A minibinder against a Pontibacillus tRNA methyltransferase

The target is a tRNA methyltransferase from Pontibacillus.

Target sequence: MKKVISQVVKQKIRNLSVHDLLEQSREFNVPLTKSQATEIVAFLKNSNLNPLDEKDRMKALKKLAQITDPKTAQKVNKIFQEMIKENGLSHWF

Starting binder: SAEREAERLLREFREYARRARALLDEHPDELSPEEQLQVLSDLVDRLFRTRMAVVRTRREGREAAAQ

Computed backbone of the complex, before any changes:
């Protein structure tokens, strides 16, 4: 189960377009410039990131802070943690 | 209230996730590998949609309370 859901999540992340990222970032109130979104998508396509893995997630958040700023990375991390907890997914990880 | 609506959205997602997990765990022979991936893909899509709706509902509630 965890391995299969990790593969699904990795594929969705690798297929995320700049347009999709900008739309989702606005909905989560994490405004990004097009240039920032482009850099983030390039990183995601090349990193084989598993966001369910804590080490991969920390690496991604560090890269996000470099592309944007530390406050933006902290906000994204908080959004992720709240999503996992409130949607009852803690036991999936 | 905004928090009550957020709780309703989250409860609906958790029920959806429970049914999806039960289907995958208890009835593995009823789904092809492609169907299993589709169930998981739909679950992830539903997760994001639920989260966006919760964020929006809470934001709107804060804005209404501030008026």
């Amino acid at each position: 189960m965890k391995k299969v859901i990790s593969q699904v999540v990795k594929q969705k992340i690798r297929n995320l377009s700049v347009h999709d990222l900008l739309e989702q970032s606005r909905e989560f109130n994490v405004p990004l410039t097009k240039s920032q979104a482009t850099e983030i998508v390039a990183f995601l396509k090349n990193s084989n990131l598993n966001p369910l893995d804590e080490k991969d997630r920390m690496k991604a958040l560090k890269k996000l802070a470099q592309i944007t700023d530390p406050k933006t990375a902290q906000k994204v991390n908080k959004i992720f943690q709240e999503m996992i907890k409130e949607n009852g997914l803690s036991h999936w990880f | 209230s905004a928090e009550r609506e957020a709780e309703r959205l989250l409860r609906e997602f958790r029920e959806y996730a429970r049914r999806a997990r039960a289907l995958l765990d208890e009835h593995p022979d009823e789904l092809s590998p492609e169907e299993q991936l589709q169930v998981l893909s739909d679950l992830v899509d539903r997760l994001f949609r639920t989260r966006m709706a919760v964020v929006r509902t809470r934001r709107e509630g804060r804005e209404a309370a501030a008026q």

All structures and binding effects described here come from computation rather than measurement.

The first round makes Arg14Phe and Asp25Glu in the binder's first helix. Arg14 hydrogen-bonds to the backbone of target Glu86 and rests against Asn87 and Gly88, while Asp25 grazes target Met1. Following these changes, the complex shows greatly impaired predicted binding, and the starting design remains the current lead. The variant cannot be placed reliably. Phenylalanine's side chain cannot donate that hydrogen bond, which may contribute.

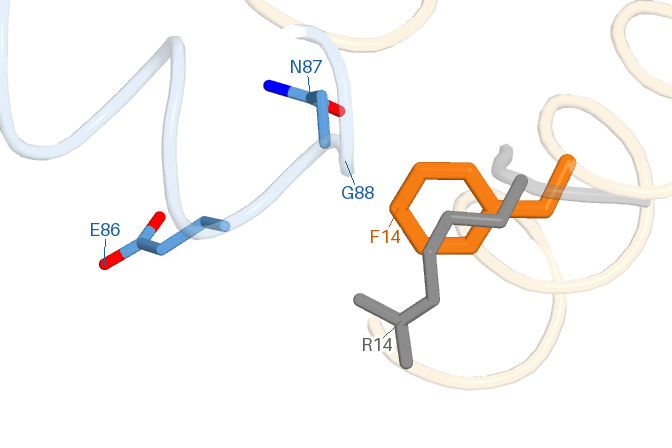
Arg14Phe, with the old side chain gray, the new one orange, and target Glu86, Asn87 and Gly88 blue. Each close-up shows one of several predicted models, with close polar atoms joined by dashes; a bond that most other predictions lack is treated as absent in the text.

Round two makes Phe48Leu and Met52Ile in the second helix, where Phe48 touches target Gln24 and Met52 lies against target Glu27 and Phe28. The variant looks like a better binder in the model and becomes the current lead. Leu48 now meets target Phe28, Ile52 keeps the methionine's partners, and binder Arg21 gains contact with target Met1. The two branched side chains may fit around the aromatic ring more snugly.

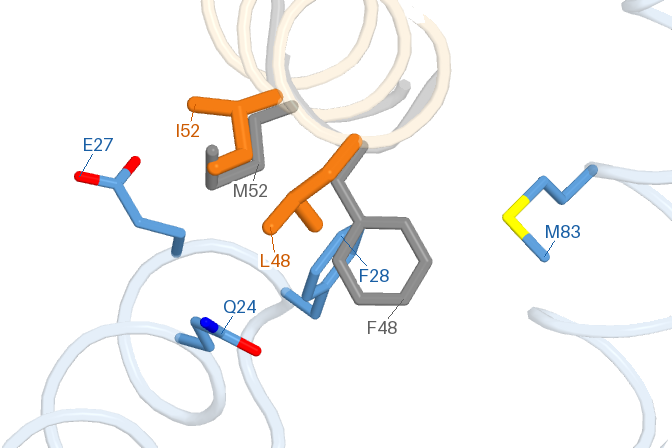
Phe48Leu and Met52Ile with target Gln24, Glu27, Phe28 and Met83.

Round three combines Ser41Gly and Arg51Gln. Ser41 hydrogen-bonds to target Lys12; Arg51 lies against target Phe28 and Met83, forms a salt bridge with Glu86 and hydrogen-bonds to Asn87. Carrying both changes, the binder is predicted to be much impaired relative to the current lead. Gly41 only brushes the target, and Gln51 keeps everything but the salt bridge. Losing two polar links together is the likely cost.

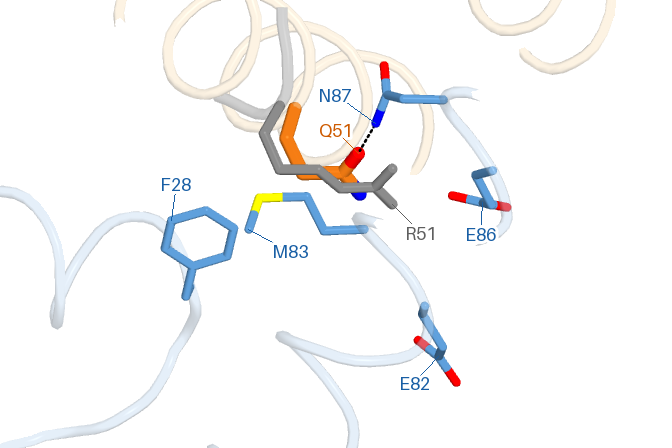
Arg51Gln among target Phe28, Met83, Glu86 and Asn87.

In round four, Phe13Asn replaces a ring resting on target Asn87 and Leu89, and Asp45Met replaces a salt-bridge partner of target Lys12. Predicted binding afterward is far weaker. No dependable pose emerges, so the missing ring, the missing charge or both could be responsible.

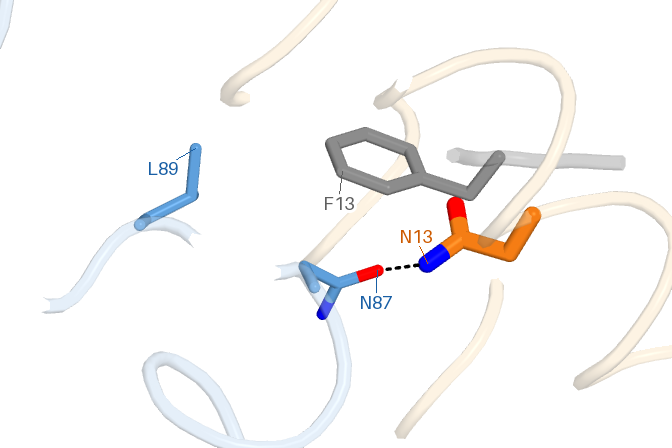
Phe13Asn beside target Asn87 and Leu89.

Round five tries Phe13Trp, Asp25Asn and Leu47Phe. Phe13 and Leu47 share target Asn87 and Leu89, Leu47 also reaches target Met83, and Asp25 skims target Met1. Binding drops, per the model. The new residues keep the same partners, so the contacts do not explain the loss.

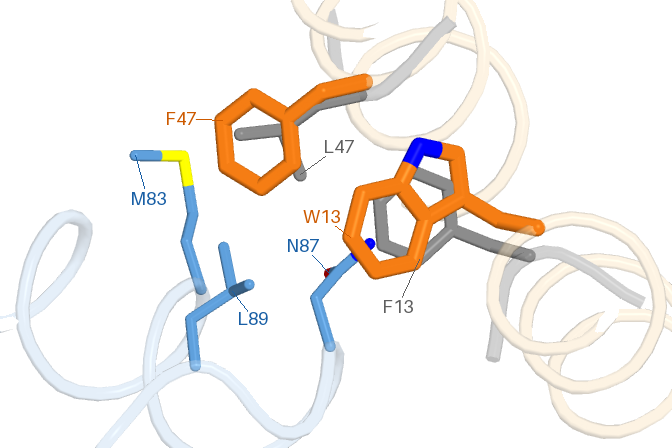
Leu47Phe and Phe13Trp with target Met83, Asn87 and Leu89.

Round six pairs Leu10Lys, at a contact with target Glu86, and Phe13Leu, at the contact with target Asn87 and Leu89. Following these changes, the complex shows severely impaired computed binding. Its geometry is uncertain, but a positive charge near the glutamate apparently does not make up for altering two hydrophobic contacts.

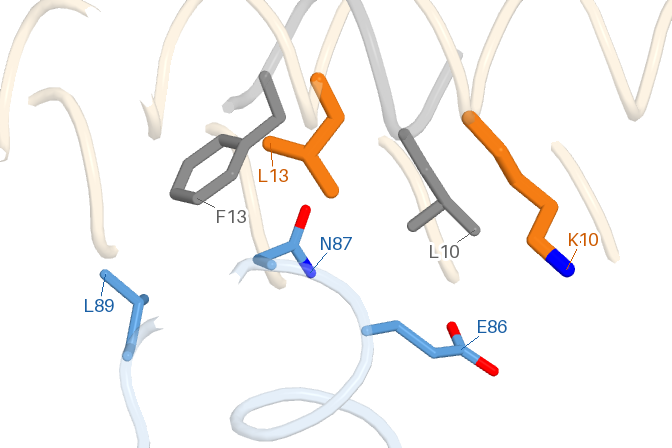
Phe13Leu and Leu10Lys with target Glu86, Asn87 and Leu89.

Round seven brings Asp25Ser and Ser41Trp. Asp25 hardly reaches target Met1, whereas Ser41 hydrogen-bonds to target Lys12. In the prediction, this variant looks like a much worse binder than the current lead. It has no trustworthy pose; exchanging a small hydroxyl for a bulky ring is one possible cause.

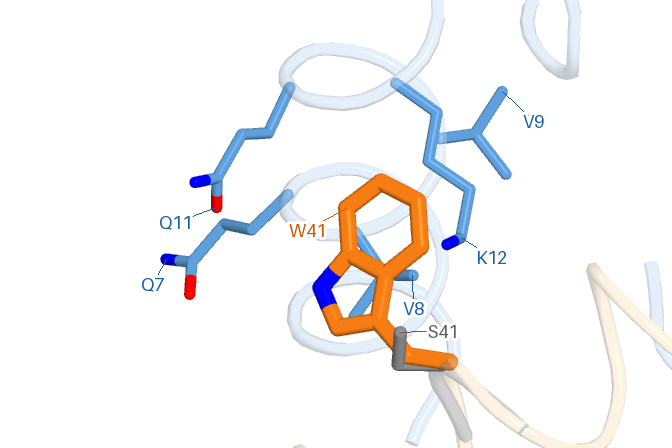
Ser41Trp, laid onto the earlier design's pose, near target Val8, Gln11 and Lys12.

Round eight makes Arg21Glu, Leu47Gly and Arg51Gln. Arg21 touches target Met1 and Trp92, Leu47 covers target Met83, Asn87 and Leu89, and Arg51 pairs with target Glu86. Carrying all three, the binder is improved in predicted binding and becomes the current lead. Glu21 hydrogen-bonds to target His91 and Trp92, Gly47 just grazes target Asn87, Gln51 gives up the salt bridge, and binder Val44 gains contact with target Trp92. The new hydrogen bonds, perhaps helped by the room glycine leaves, may outweigh the losses, though no change is tested alone.

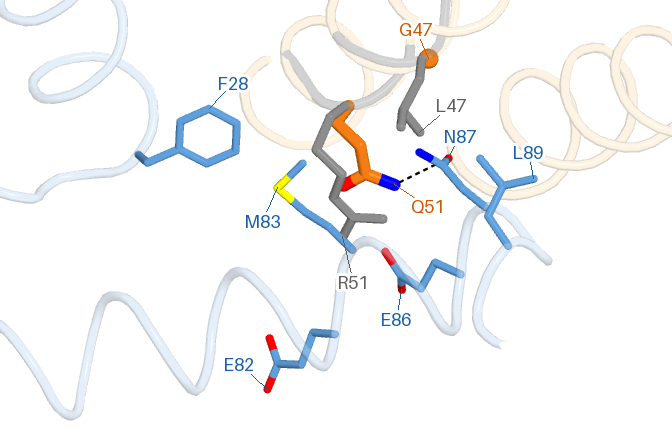
Arg51Gln and Leu47Gly with target Phe28, Met83, Glu86, Asn87 and Leu89.

Round nine makes Val54Ala, Arg58Glu and Arg59Ala, late in the second helix. Val54 brushes target Glu86, Arg58 forms a salt bridge with it, and Arg59 engages both the charge and the backbone of target Glu27. Modelled binding after these changes is far weaker. No reliable pose is found, but removing two positive charges and adding a negative one near target glutamates probably turns attraction into repulsion.

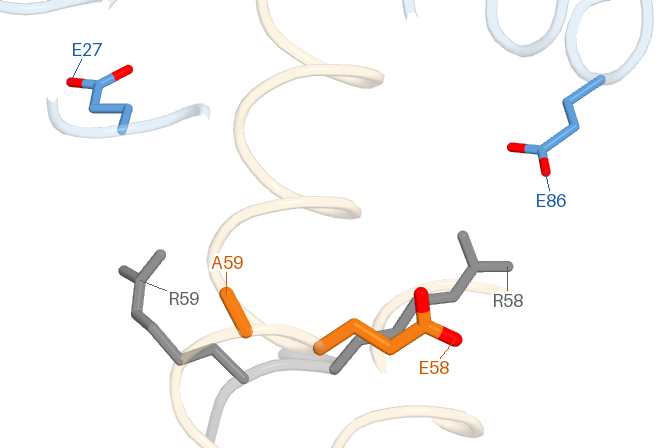
Arg58Glu and Arg59Ala with target Glu27 and Glu86.

Round ten tries Arg14His and Ser41Trp, replacing hydrogen-bond partners of the target's Glu86 backbone and Lys12, respectively. Binding falls steeply, per the model. His14 keeps the backbone bond, while Trp41 lies against target Val8, Gln11 and Lys12 without a hydrogen bond, and binder Leu24 leaves target Met1. Both variants with Trp41 fare badly, suggesting that bulk is unwelcome here, although each carries another change.

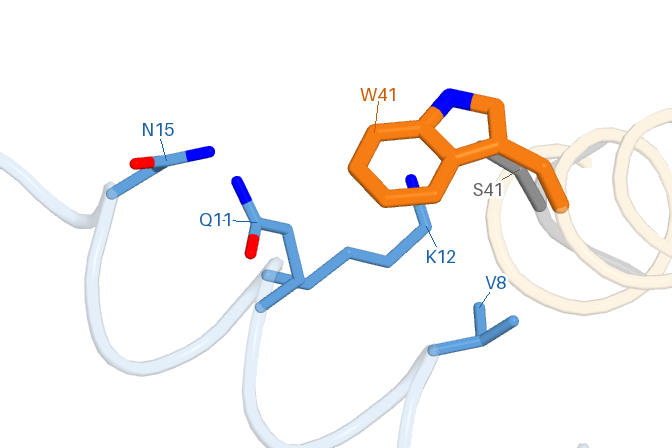
Ser41Trp beside target Val8, Gln11, Lys12 and Asn15.

In round eleven, Arg14Glu and Arg59Asp reverse the charges of residues bonded to target Glu86 and Glu27, respectively. Following the pair, the complex shows greatly impaired predicted binding. Glu14 scarcely meets the target, Asp59 bonds to target Asn29 instead, and binder Leu24 and Leu37 lose their contacts. Carboxylates cannot donate hydrogen bonds to backbone carbonyls, and the nearby glutamates likely repel them.

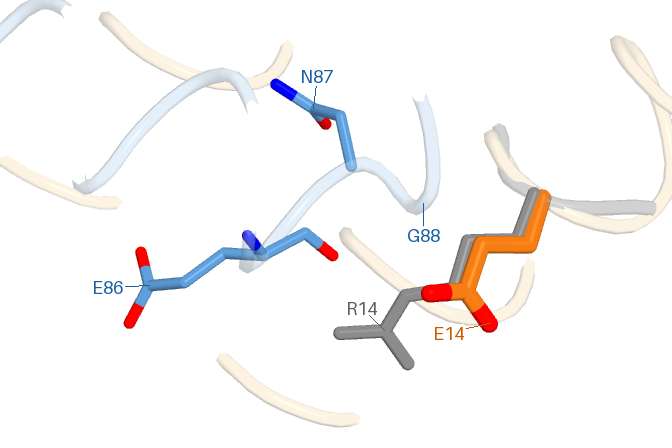
Arg14Glu beside target Glu86, Asn87 and Gly88.

Round twelve makes Leu40Ala and Gln51Arg. Leu40 sits on target Val4 and Ile5, and Gln51 on target Phe28, Met83 and Asn87. The variant looks like a better binder in the model and takes over as the current lead. Arg51 regains its salt bridge with target Glu86, Ala40 meets target Val4 and Val8, and binder Asp25 hydrogen-bonds to the backbone of target Met1. Restored charge pairing and a closer fit around alanine may both help.

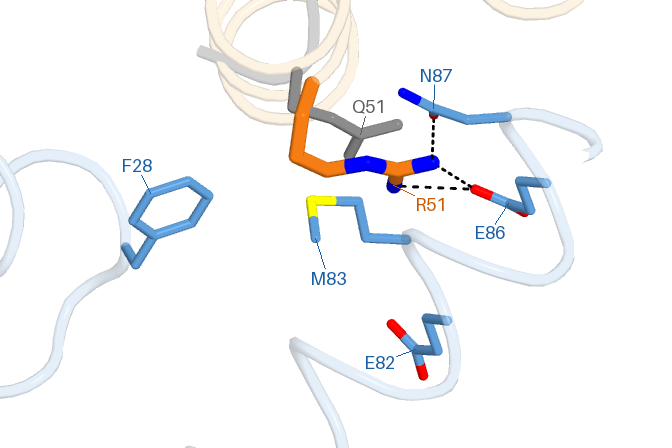
Gln51Arg among target Phe28, Met83, Glu86 and Asn87.

Round thirteen combines Val44Trp and Arg56Lys. Val44 nestles among target Val8, Val9, Lys12 and Trp92, and Arg56 forms a salt bridge with target Glu27. Carrying these changes, the binder is impaired in computed binding. Trp44 loses target Val8, Lys56 finds no lasting partner, and binder Asp25 loses its hydrogen bond. Crowding by the ring or the lost salt bridge could account for this.

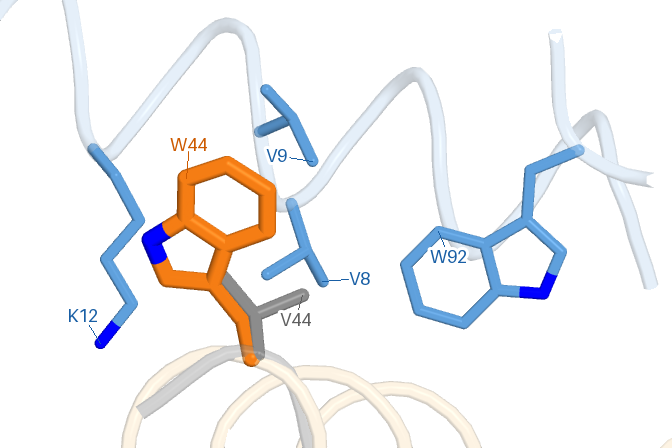
Val44Trp among target Val8, Val9, Lys12 and Trp92.

Round fourteen makes Asp25Val, Gly47His and Ile52His. Asp25 bonds to target Met1, the Gly47 backbone bonds to target Asn87, and Ile52 touches target Glu27 and Phe28. Binding afterward is expected to be weaker. His47 contacts target Met83, Asn87 and Leu89, and His52 bonds to target Gln24, but Val25 makes no hydrogen bond and binder Leu48 leaves target Phe28. The added contacts seemingly fail to repay those losses.

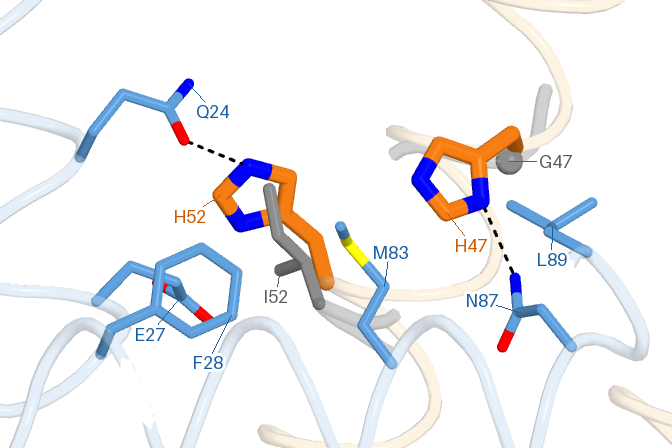
Ile52His and Gly47His with target Gln24, Phe28, Met83 and Asn87.

Round fifteen tries Glu21Met and Ala40Arg. Glu21 hydrogen-bonds to target His91 and Trp92, and Ala40 faces target Val4 and Val8. Binding drops sharply, per the model, and the pose is unresolved. Methionine is a poor substitute for a hydrogen-bond acceptor like glutamate, and arginine would bring charge and bulk to a nonpolar patch; either may matter.

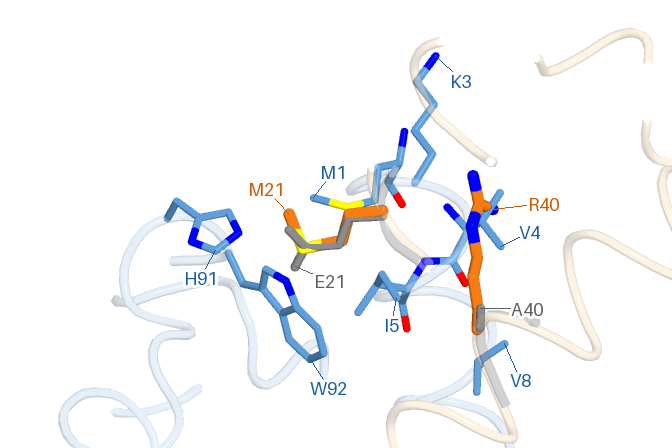
Glu21Met and Ala40Arg, laid onto the earlier design's pose, with target Val4, Val8, His91 and Trp92.

In round sixteen, Arg14Tyr and Arg58Tyr replace arginines that hold the backbone and the side chain of target Glu86, respectively. Following these changes, the complex shows impaired predicted binding. Tyr14 preserves the backbone bond, but Tyr58 only skims the glutamate, and binder Arg51 loses its bond to target Asn87. The missing salt bridge is a plausible cause.

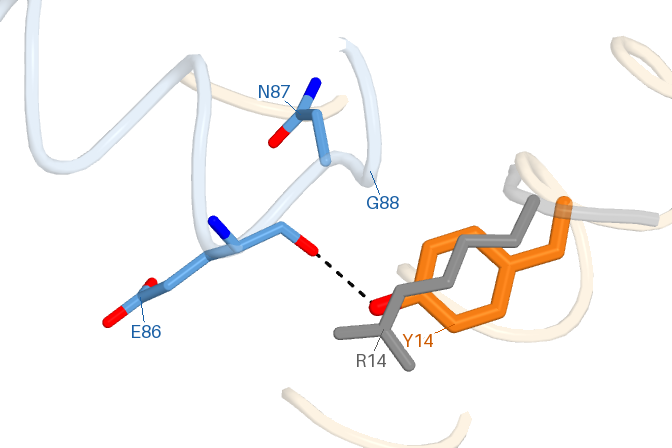
Arg14Tyr beside target Glu86, Asn87 and Gly88.

Round seventeen makes Phe13Ser, Arg14Lys and Ala40Tyr. Phe13 covers target Asn87 and Leu89, Arg14 bonds to the target's Glu86 backbone, and Ala40 touches target Val4 and Val8. The modelled variant looks like a far worse binder than the current lead. Ser13 bonds to target Asn87 but abandons Leu89, and Lys14 lacks the backbone bond. Tyr40 reaches target Met1, Val4, Ile5 and Trp92, possibly displacing binder Glu21 and Leu24, which both lose contact with that methionine.

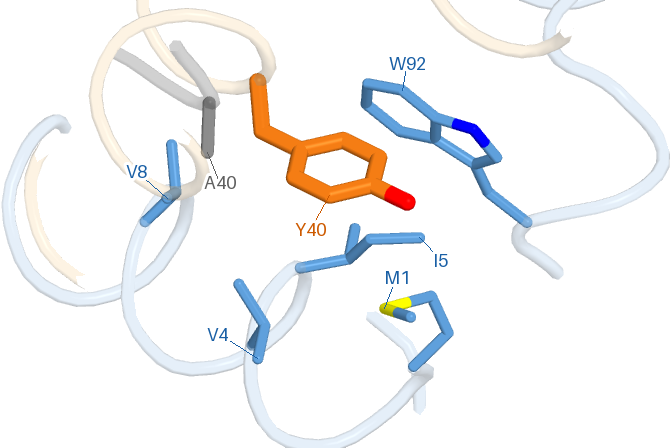
Ala40Tyr among target Met1, Val4, Ile5, Val8 and Trp92.

Round eighteen applies Ser41Gly and Arg51Gln to the current lead, where Ser41 bonds to target Lys12 and Arg51 pairs with target Glu86. Carrying them, the binder is impaired in predicted binding. Gly41 makes only glancing contact, Gln51 offers a hydrogen bond in place of the salt bridge, and binder Gly47 loses its bond to target Asn87. As in round three, diminished polar links are the likely reason.

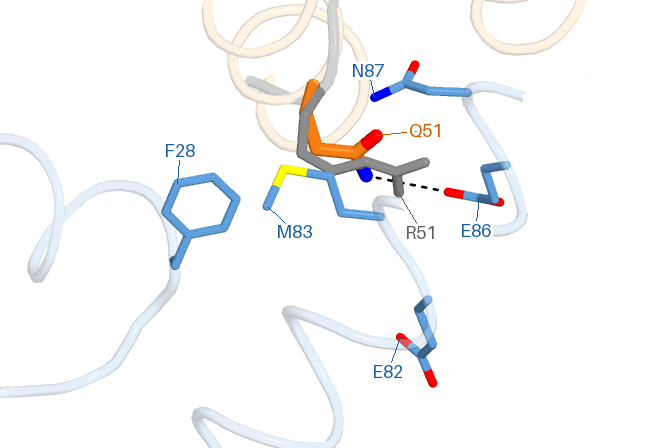
Arg51Gln with target Phe28, Glu82, Met83, Glu86 and Asn87.

The best design overall comes from round twelve and is predicted to bind far better than the start. It carries Arg21Glu, Leu40Ala, Leu47Gly, Phe48Leu and Met52Ile, with arginine back at position 51.

Final binder: SAEREAERLLREFREYARRAEALLDEHPDELSPEEQLQVASDLVDRGLRTRIAVVRTRREGREAAAQ

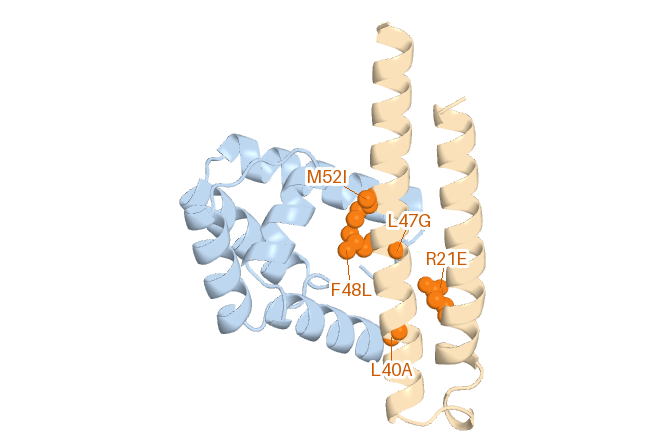
The final complex, with the target pale blue, the binder pale orange and side chains that differ from the start as orange spheres.

Because the changes come in groups, preferences at single positions are inferences. The predictions favor arginines facing the target's glutamates: binder Arg51 and Arg58 pair with target Glu86, Arg14 bonds to its backbone, and Arg56 pairs with target Glu27. Elsewhere they favor hydrogen-bond acceptors, with binder Ser41 and Asp45 at target Lys12, binder Glu21 at target His91 and Trp92, and binder Asp25 at the backbone of target Met1.

For packing, they favor binder Phe13 over target Asn87 and Leu89, and branched aliphatic side chains at binder positions 48, 52 and 55 around target Phe28. Small residues suit binder positions 40 and 44, against the target's valines, and position 47, beside target Asn87. They disfavor acidic replacements for binder arginines 14, 58 and 59, substitutes for Phe13, and bulky side chains at positions 40, 41, 44 and 47, even where these reach more of the target.